# Antibody Fv variants against an actinomycete acyl-CoA thioesterase

Target, acyl-CoA thioesterase from Actinomycetes: MFVHRIRVRYSECDQQGVMFVGHYMFYYDVALTELWRAHVCRYQDMVEKGDDMMVAESRLRYVRSARFDDQVDIEIPIHHLGTTSVITRPVFRVDGQVITEGEVRHVFIDPAANSKKPIPDYVRTALSTIE

Starting Fv, numbered sequentially along each chain: VH: QVQLVQSGAEVKKPGSSVKVSCKTSGGSFNNAAINWVRQAPGQGPEWMGRVVLVYGIINYAQKFQGRITITADKSTSTAYMELSSLTSEDTAIYYCARTRGMMMGLGFAYWGQGTLVTVSS VL: QSVLTQPPSASGTPGQRVTISCSGSSSDINLYGFNWYQHLPGTAPKLLMSSDDYRPSGVPARFSGSKSGTSASLAISGLRSEDEADYYCASLDLSRITDVFGGGTKLTVL

The two are predicted to dock like this:
Amino acid sequence: MFVHRIRVRYSECDQQGVMFVGHYMFYYDVALTELWRAHVCRYQDMVEKGDDMMVAESRLRYVRSARFDDQVDIEIPIHHLGTTSVITRPVFRVDGQVITEGEVRHVFIDPAANSKKPIPDYVRTALSTIE
Amino acid sequence: QVQLVQSGAEVKKPGSSVKVSCKTSGGSFNNAAINWVRQAPGQGPEWMGRVVLVYGIINYAQKFQGRITITADKSTSTAYMELSSLTSEDTAIYYCARTRGMMMGLGFAYWGQGTLVTVSS
Amino acid sequence: QSVLTQPPSASGTPGQRVTISCSGSSSDINLYGFNWYQHLPGTAPKLLMSSDDYRPSGVPARFSGSKSGTSASLAISGLRSEDEADYYCASLDLSRITDVFGGGTKLTVL
């Protein structure tokens, strides 16, 4: 399972030291970039080939928010590989406990044509190997 | 190919506002953040802010907080940056820029041609 | 606010290797890594290196990048007169969700 860790900084938090909920999707974005590097390719290489993604849907369920100086582990399980879309179910943990979980649907696109396309074979193959 | 086309040069008086437009063509508008960067004579680039369309989020550099407004119009694939309370120190070339693809932190591959804003009395 | 520090100038002769450094003030500033831009007068900056060491297509192979801790380096081998330019490092500071540019390095080819 892919996991990426980020430490919560003071500027990411409100006056009570609670991380703003808007940062969870940015943390996910960083972790997804690292997942790509580790298992697929450099994301820049994919885009230069004319393959990119767009977020079609996302939702997060906040159990509790992270606080200043927490180390957040971001797990990105691959839930579904469709024809044009990938569904991930990110789980955010602090000290092993779930604090936030979600579901994100990405659709593959041709960025020049701004149109949907099938998941490229090299991406499908790589993502299929992630437990 | 992705192109960013900006509005033309402007001459402004101190205390006024300027609004620069940036139209995206040849690619997805909603897939990436539109960033604003300026460069004053003899200085390096200075990031001003961005709109992240997919997340509905706007970020501003602290220096410009309170004077800058960034907006976007999805129907025309155009982003706008408005800077108020101008001084001579705001004289610069203003650029819009974006990443090549969806990921934010991988650098700005596409830049507009720049909009010279001159602030003089 | 995060700061990226670069030497104000660098120089070399044609054919030499030149290295330009960039150091961050925060260990977390480089979560996506460092980007490098080449800036020639009268033009927009050009993305030269992405995420530390990725060279976009169209950038000559004599340009390379690396990172060690909170510091990044841009190397130019086989220096040419056309490489005379300003060079800027940049990074996304995720804690404030802002981009930061270094002060720049003016490269002179002697």

All structures and binding changes were computed predictions, not measurements.

## CDR-H1, CDR-L1 and CDR-L2

The first variant, heavy-chain p.Asn31Asp/light-chain p.Ser57Arg, gave no predicted change from the starting design. Heavy-chain Asp31 still touched target Met54 but lost asparagine's hydrogen bonds to target Asp52 and the Met53 backbone. Light-chain Arg57, like serine, hydrogen-bonded to target Glu48, but formed no salt bridge.

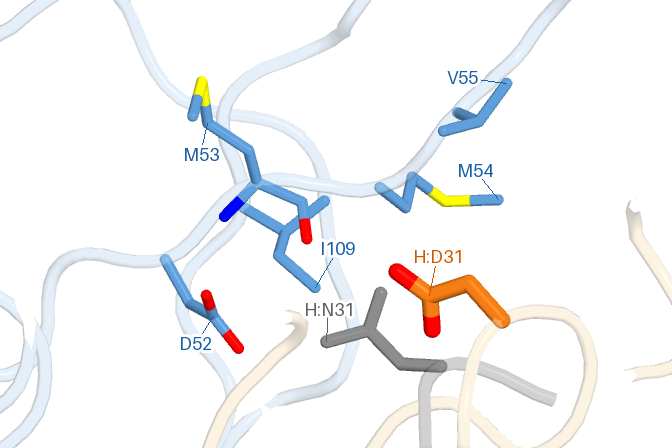
Heavy-chain p.Asn31Asp near target Asp52, Met53 and Met54, with the old side chain gray, the new one orange and target residues blue. Throughout, dashed lines are the polar contacts of just the one model drawn; the text follows the consensus of the predictions, so the two can differ.

With light-chain p.Leu31Ile, modelled engagement of the target stayed level. Leucine had grazed target Ile6, Arg9, Val30 and Glu34, whereas isoleucine settled against Val30, apparently an even trade.

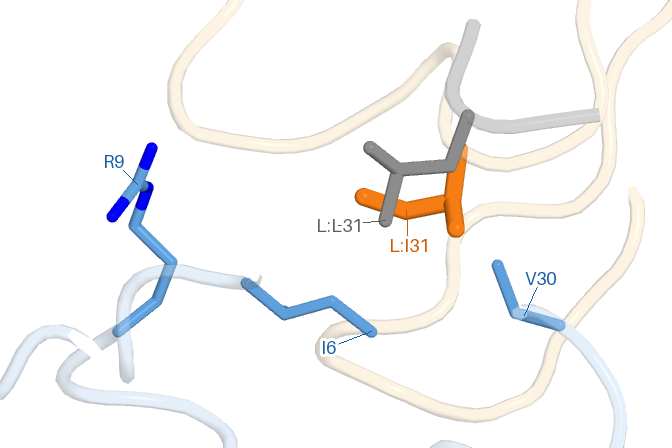
Light-chain p.Leu31Ile with target Ile6, Arg9 and Val30.

Carrying light-chain p.Pro56Ala, the binder was predicted to bind as before. Proline had only brushed target Glu48, and alanine made no lasting contact. The salt bridge from light-chain Asp28 to target Arg9 also disappeared, at no evident cost.

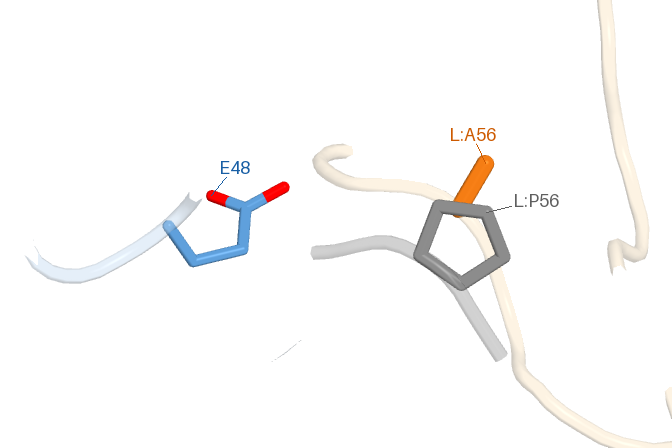
Light-chain p.Pro56Ala beside target Glu48.

## CDR-H2, CDR-L3 and the CDR-L2 region

Swapping in heavy-chain p.Ile57Gln/light-chain p.Ser95Tyr left an equally good predicted binder. Polar heavy-chain Gln57 gave up isoleucine's packing against target Phe26. Light-chain Tyr95 rested on target Ser11, without serine's hydrogen bonds to it or contacts with target Arg9 and Glu12. New contacts from CDR-H1 may have compensated.

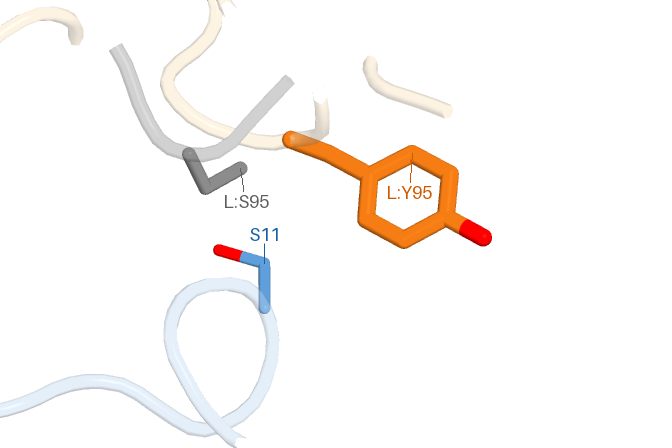
Light-chain p.Ser95Tyr at target Ser11, with the old binder superposed on the new pose.

Light-chain p.Tyr54Glu caused a large loss in predicted affinity. Tyrosine had lain against target Arg42, Gln44, Asp45 and Glu48, hydrogen-bonding to both acids. The variant could not be placed reliably, so its contacts were unknown, but losing the broad ring and its hydroxyl was a plausible cause.

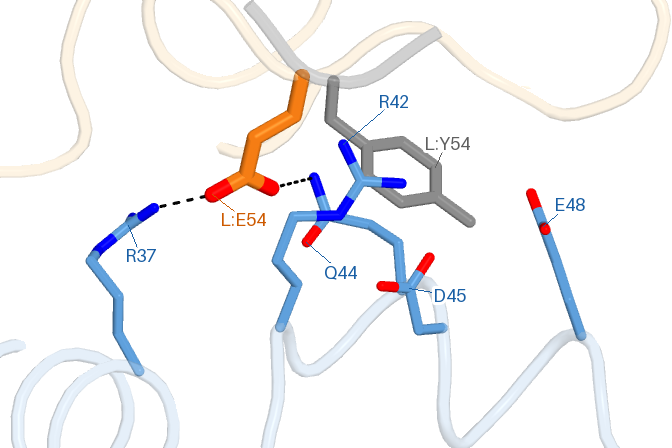
Light-chain p.Tyr54Glu with target Arg37, Arg42, Gln44, Asp45 and Glu48.

Heavy-chain p.Val54Leu was predicted to match the running best, still the starting design. Valine had packed against target Val55, while the longer leucine merely skimmed target Met54, suggesting that this hydrophobic contact carried little weight.

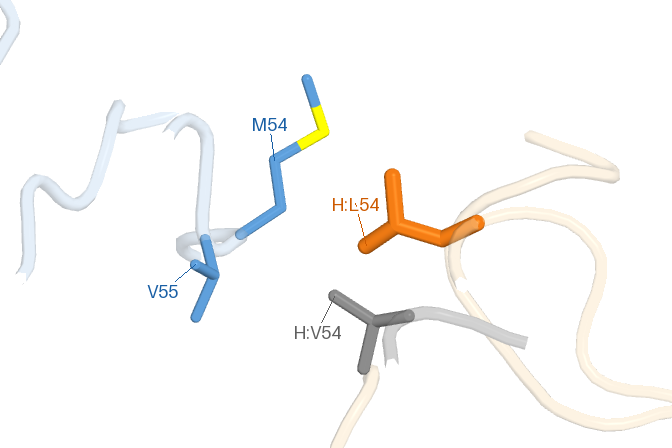
Heavy-chain p.Val54Leu near target Met54 and Val55.

Computed engagement by the light-chain p.Ile97Glu variant persisted unchanged. Glutamate lay against target His23 and Phe26 as isoleucine had, its methylene groups perhaps standing in for the hydrophobic side chain.

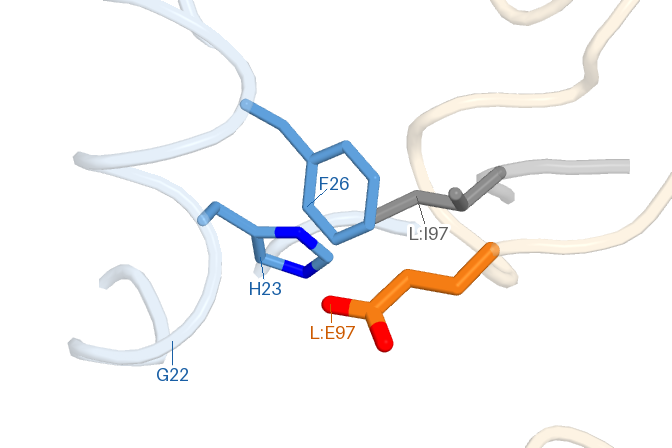
Light-chain p.Ile97Glu with target Gly22, His23 and Phe26.

With light-chain p.Ser50Arg, the binder was predicted to bind far less readily. This framework serine, just before CDR-L2, had hydrogen-bonded to target Gln44. No reliable binding arrangement emerged for arginine, which was probably too large for a site suited to a short polar group.

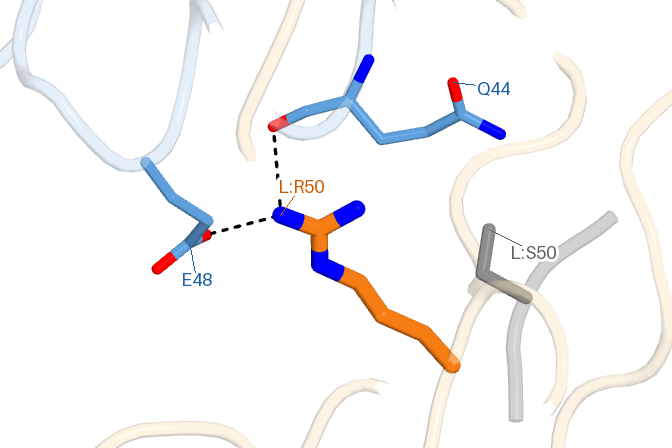
Light-chain p.Ser50Arg near target Gln44 and Glu48.

Introducing light-chain p.Arg96Lys left predicted binding about as strong. Arginine had made only glancing contact with target Ser11 and lysine made none consistently, so there was little to lose.

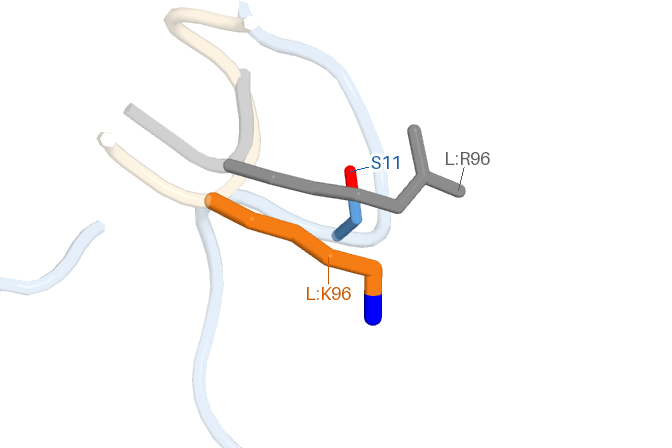
Light-chain p.Arg96Lys beside target Ser11.

Light-chain p.Tyr54Lys brought a large drop in expected affinity. Lysine formed a salt bridge with target Asp45, but placed its positive charge near target Arg42 and lost tyrosine's packing and hydrogen bond to target Glu48. Since both charges fared badly here, this mixed-charge patch appeared to favor a neutral ring able to hydrogen-bond.

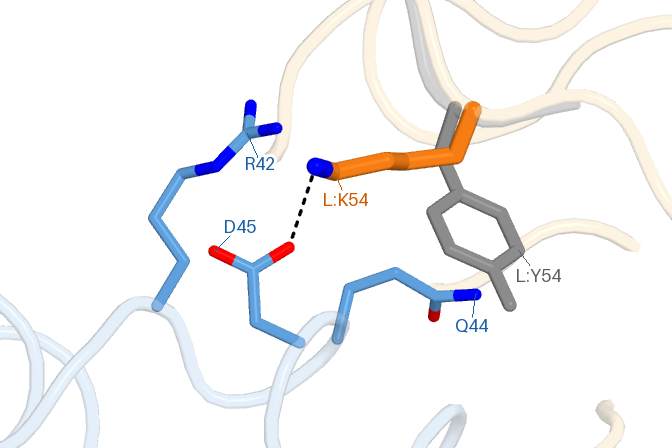
Light-chain p.Tyr54Lys with target Arg42, Gln44 and Asp45, the old binder superposed on the new pose.

## CDR-H3, CDR-H1 and CDR-L3

Heavy-chain p.Leu106Phe was a predicted improvement and became the running best. Phenylalanine kept leucine's contacts with target Tyr43 and Gln44 and also reached Thr33, so the larger ring probably filled the space between these helical residues more fully. Elsewhere, heavy-chain Ser28 and Asn31 gained contacts with target Asn114 and Ile109, respectively, while CDR-H2 lost packing against target Val55 and Met25.

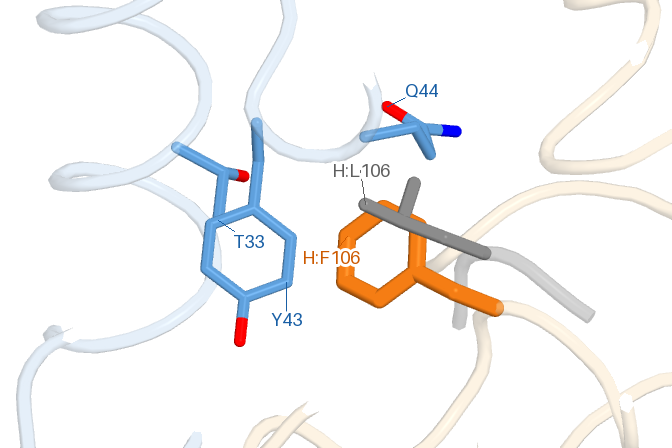
Heavy-chain p.Leu106Phe with target Thr33, Tyr43 and Gln44.

On that background, heavy-chain p.Asn30Ala left modelled engagement unchanged. Both asparagine and alanine only grazed target Asn114, so removing the amide sacrificed little.

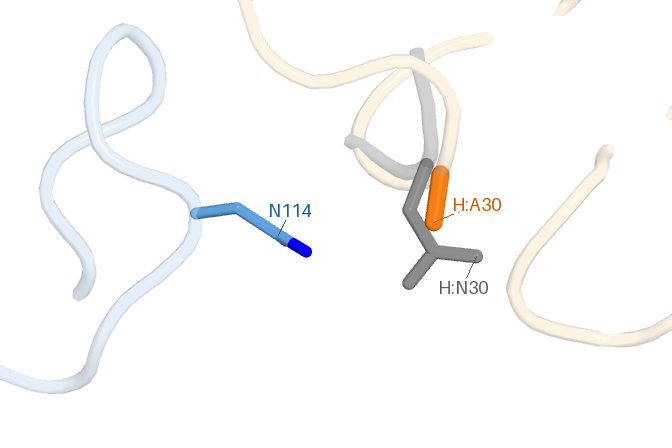
Heavy-chain p.Asn30Ala beside target Asn114.

Bearing light-chain p.Leu94Phe, the binder was expected to bind as readily as the running best. Leucine had packed against target Phe26, and phenylalanine extended this to Tyr27 and Val30. The contacts did not explain why the broader packing brought no benefit.

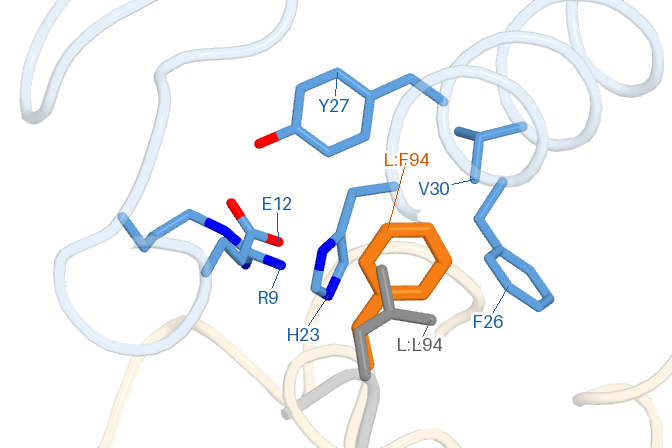
Light-chain p.Leu94Phe with target His23, Phe26, Tyr27 and Val30.

Swapping in heavy-chain p.Ser28Ala/p.Asn31Tyr gave a stronger predicted binder, and both swaps were carried forward. Heavy-chain Ala28 stayed against target Asn114 but lost serine's hydrogen bond to it and a backbone hydrogen bond with target Pro111. Heavy-chain Asn31 had touched only target Ile109, whereas Tyr31 packed against Asp52, Ile109 and Pro111 and hydrogen-bonded to Asp52. A ring with a polar tip plausibly suited this partly hydrophobic, partly acidic surface, although neither swap was tested alone.

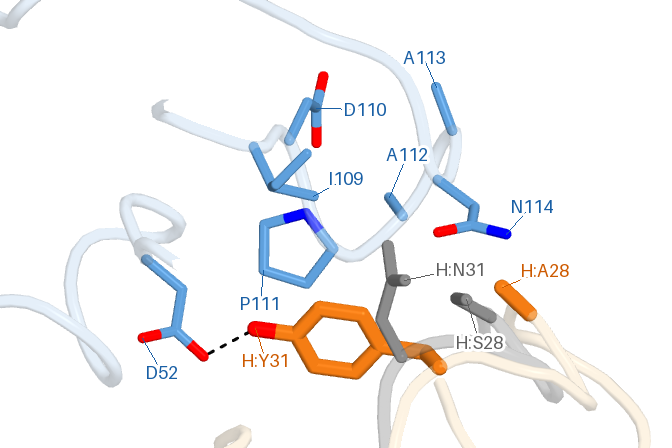
Heavy-chain p.Ser28Ala/p.Asn31Tyr with target Asp52, Ile109, Pro111 and Asn114.

Heavy-chain p.Gly105Phe produced a gain in predicted affinity and joined the running best. Glycine had made no steady contact, while phenylalanine lay against target Asp29 and Val30, probably covering helix surface that had been left unused. CDR-L1 contacts also shifted, adding hydrogen bonds to the backbones of target Arg7 and Ser11, which may have contributed.

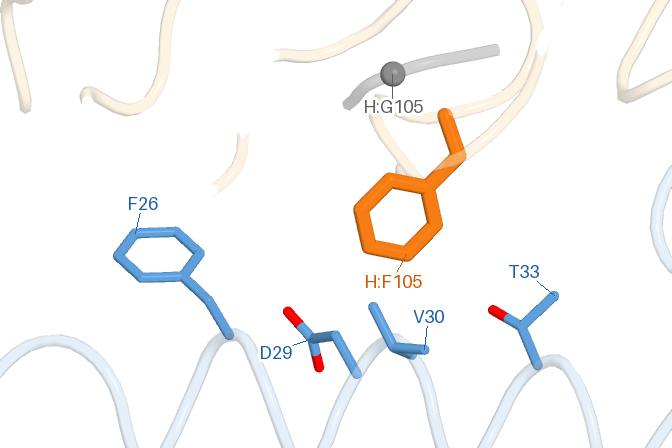
Heavy-chain p.Gly105Phe with target Phe26, Asp29, Val30 and Thr33.

Heavy-chain p.Met102Ile made no predicted difference from the running best. Isoleucine preserved methionine's packing against target Met54 and its hydrogen bonds to target Tyr43 and Asp52. Those bonds came from the binder's backbone, which may explain why either hydrophobic side chain served.

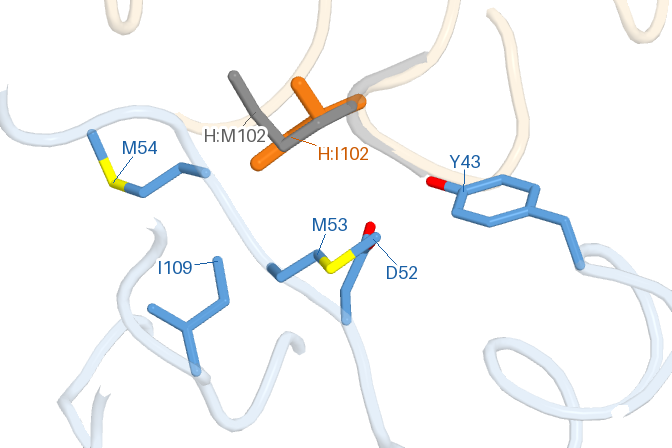
Heavy-chain p.Met102Ile with target Tyr43, Asp52 and Met54.

Computed engagement by the light-chain p.Ser95Gly variant held steady. Glycine lost serine's packing against target Ser11 and Glu12 and its hydrogen bond to Glu12, but kept the backbone hydrogen bond to target His23. Together with the earlier tyrosine variant, this suggested that the serine side chain was dispensable.

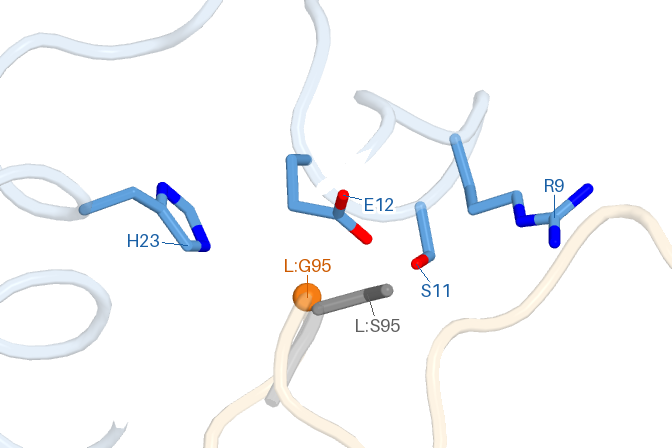
Light-chain p.Ser95Gly with target Arg9, Ser11, Glu12 and His23.

## The assembled interface

The best design combined heavy-chain p.Ser28Ala/p.Asn31Tyr/p.Gly105Phe/p.Leu106Phe with the original light chain. It was predicted to bind far better than the starting design, with a confidently modelled interface.

Final sequence: VH: QVQLVQSGAEVKKPGSSVKVSCKTSGGAFNYAAINWVRQAPGQGPEWMGRVVLVYGIINYAQKFQGRITITADKSTSTAYMELSSLTSEDTAIYYCARTRGMMMFFGFAYWGQGTLVTVSS VL: QSVLTQPPSASGTPGQRVTISCSGSSSDINLYGFNWYQHLPGTAPKLLMSSDDYRPSGVPARFSGSKSGTSASLAISGLRSEDEADYYCASLDLSRITDVFGGGTKLTVL

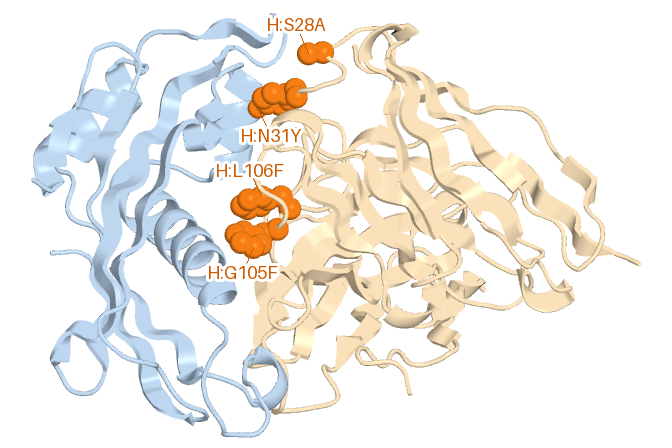
The final complex, with the target pale blue, the binder pale orange and side chains differing from the start shown as orange spheres.

## What the target wants from a binder

The predictions favored aromatic packing from CDR-H3: heavy-chain Phe105 against target Asp29 and Val30, and Phe106 against target Thr33, Tyr43 and Gln44. They also favored heavy-chain Tyr31, paired with Ala28, spanning target Asp52, Ile109 and Pro111. Heavy-chain position 102 accepted either methionine or isoleucine while its backbone supplied the hydrogen bonds.

On the light chain, the predictions favored keeping Tyr54 across the target's Arg42–Glu48 stretch and the small, polar Ser50 beside target Gln44. The swaps to avoid were a charge of either sign at position 54 and a bulky arginine at position 50.

The swaps tested in CDR-H2, CDR-L1 and CDR-L3 left predicted binding about the same, even when they added a ring. Extra aromatic bulk was therefore favored at particular heavy-chain sites rather than across the whole interface.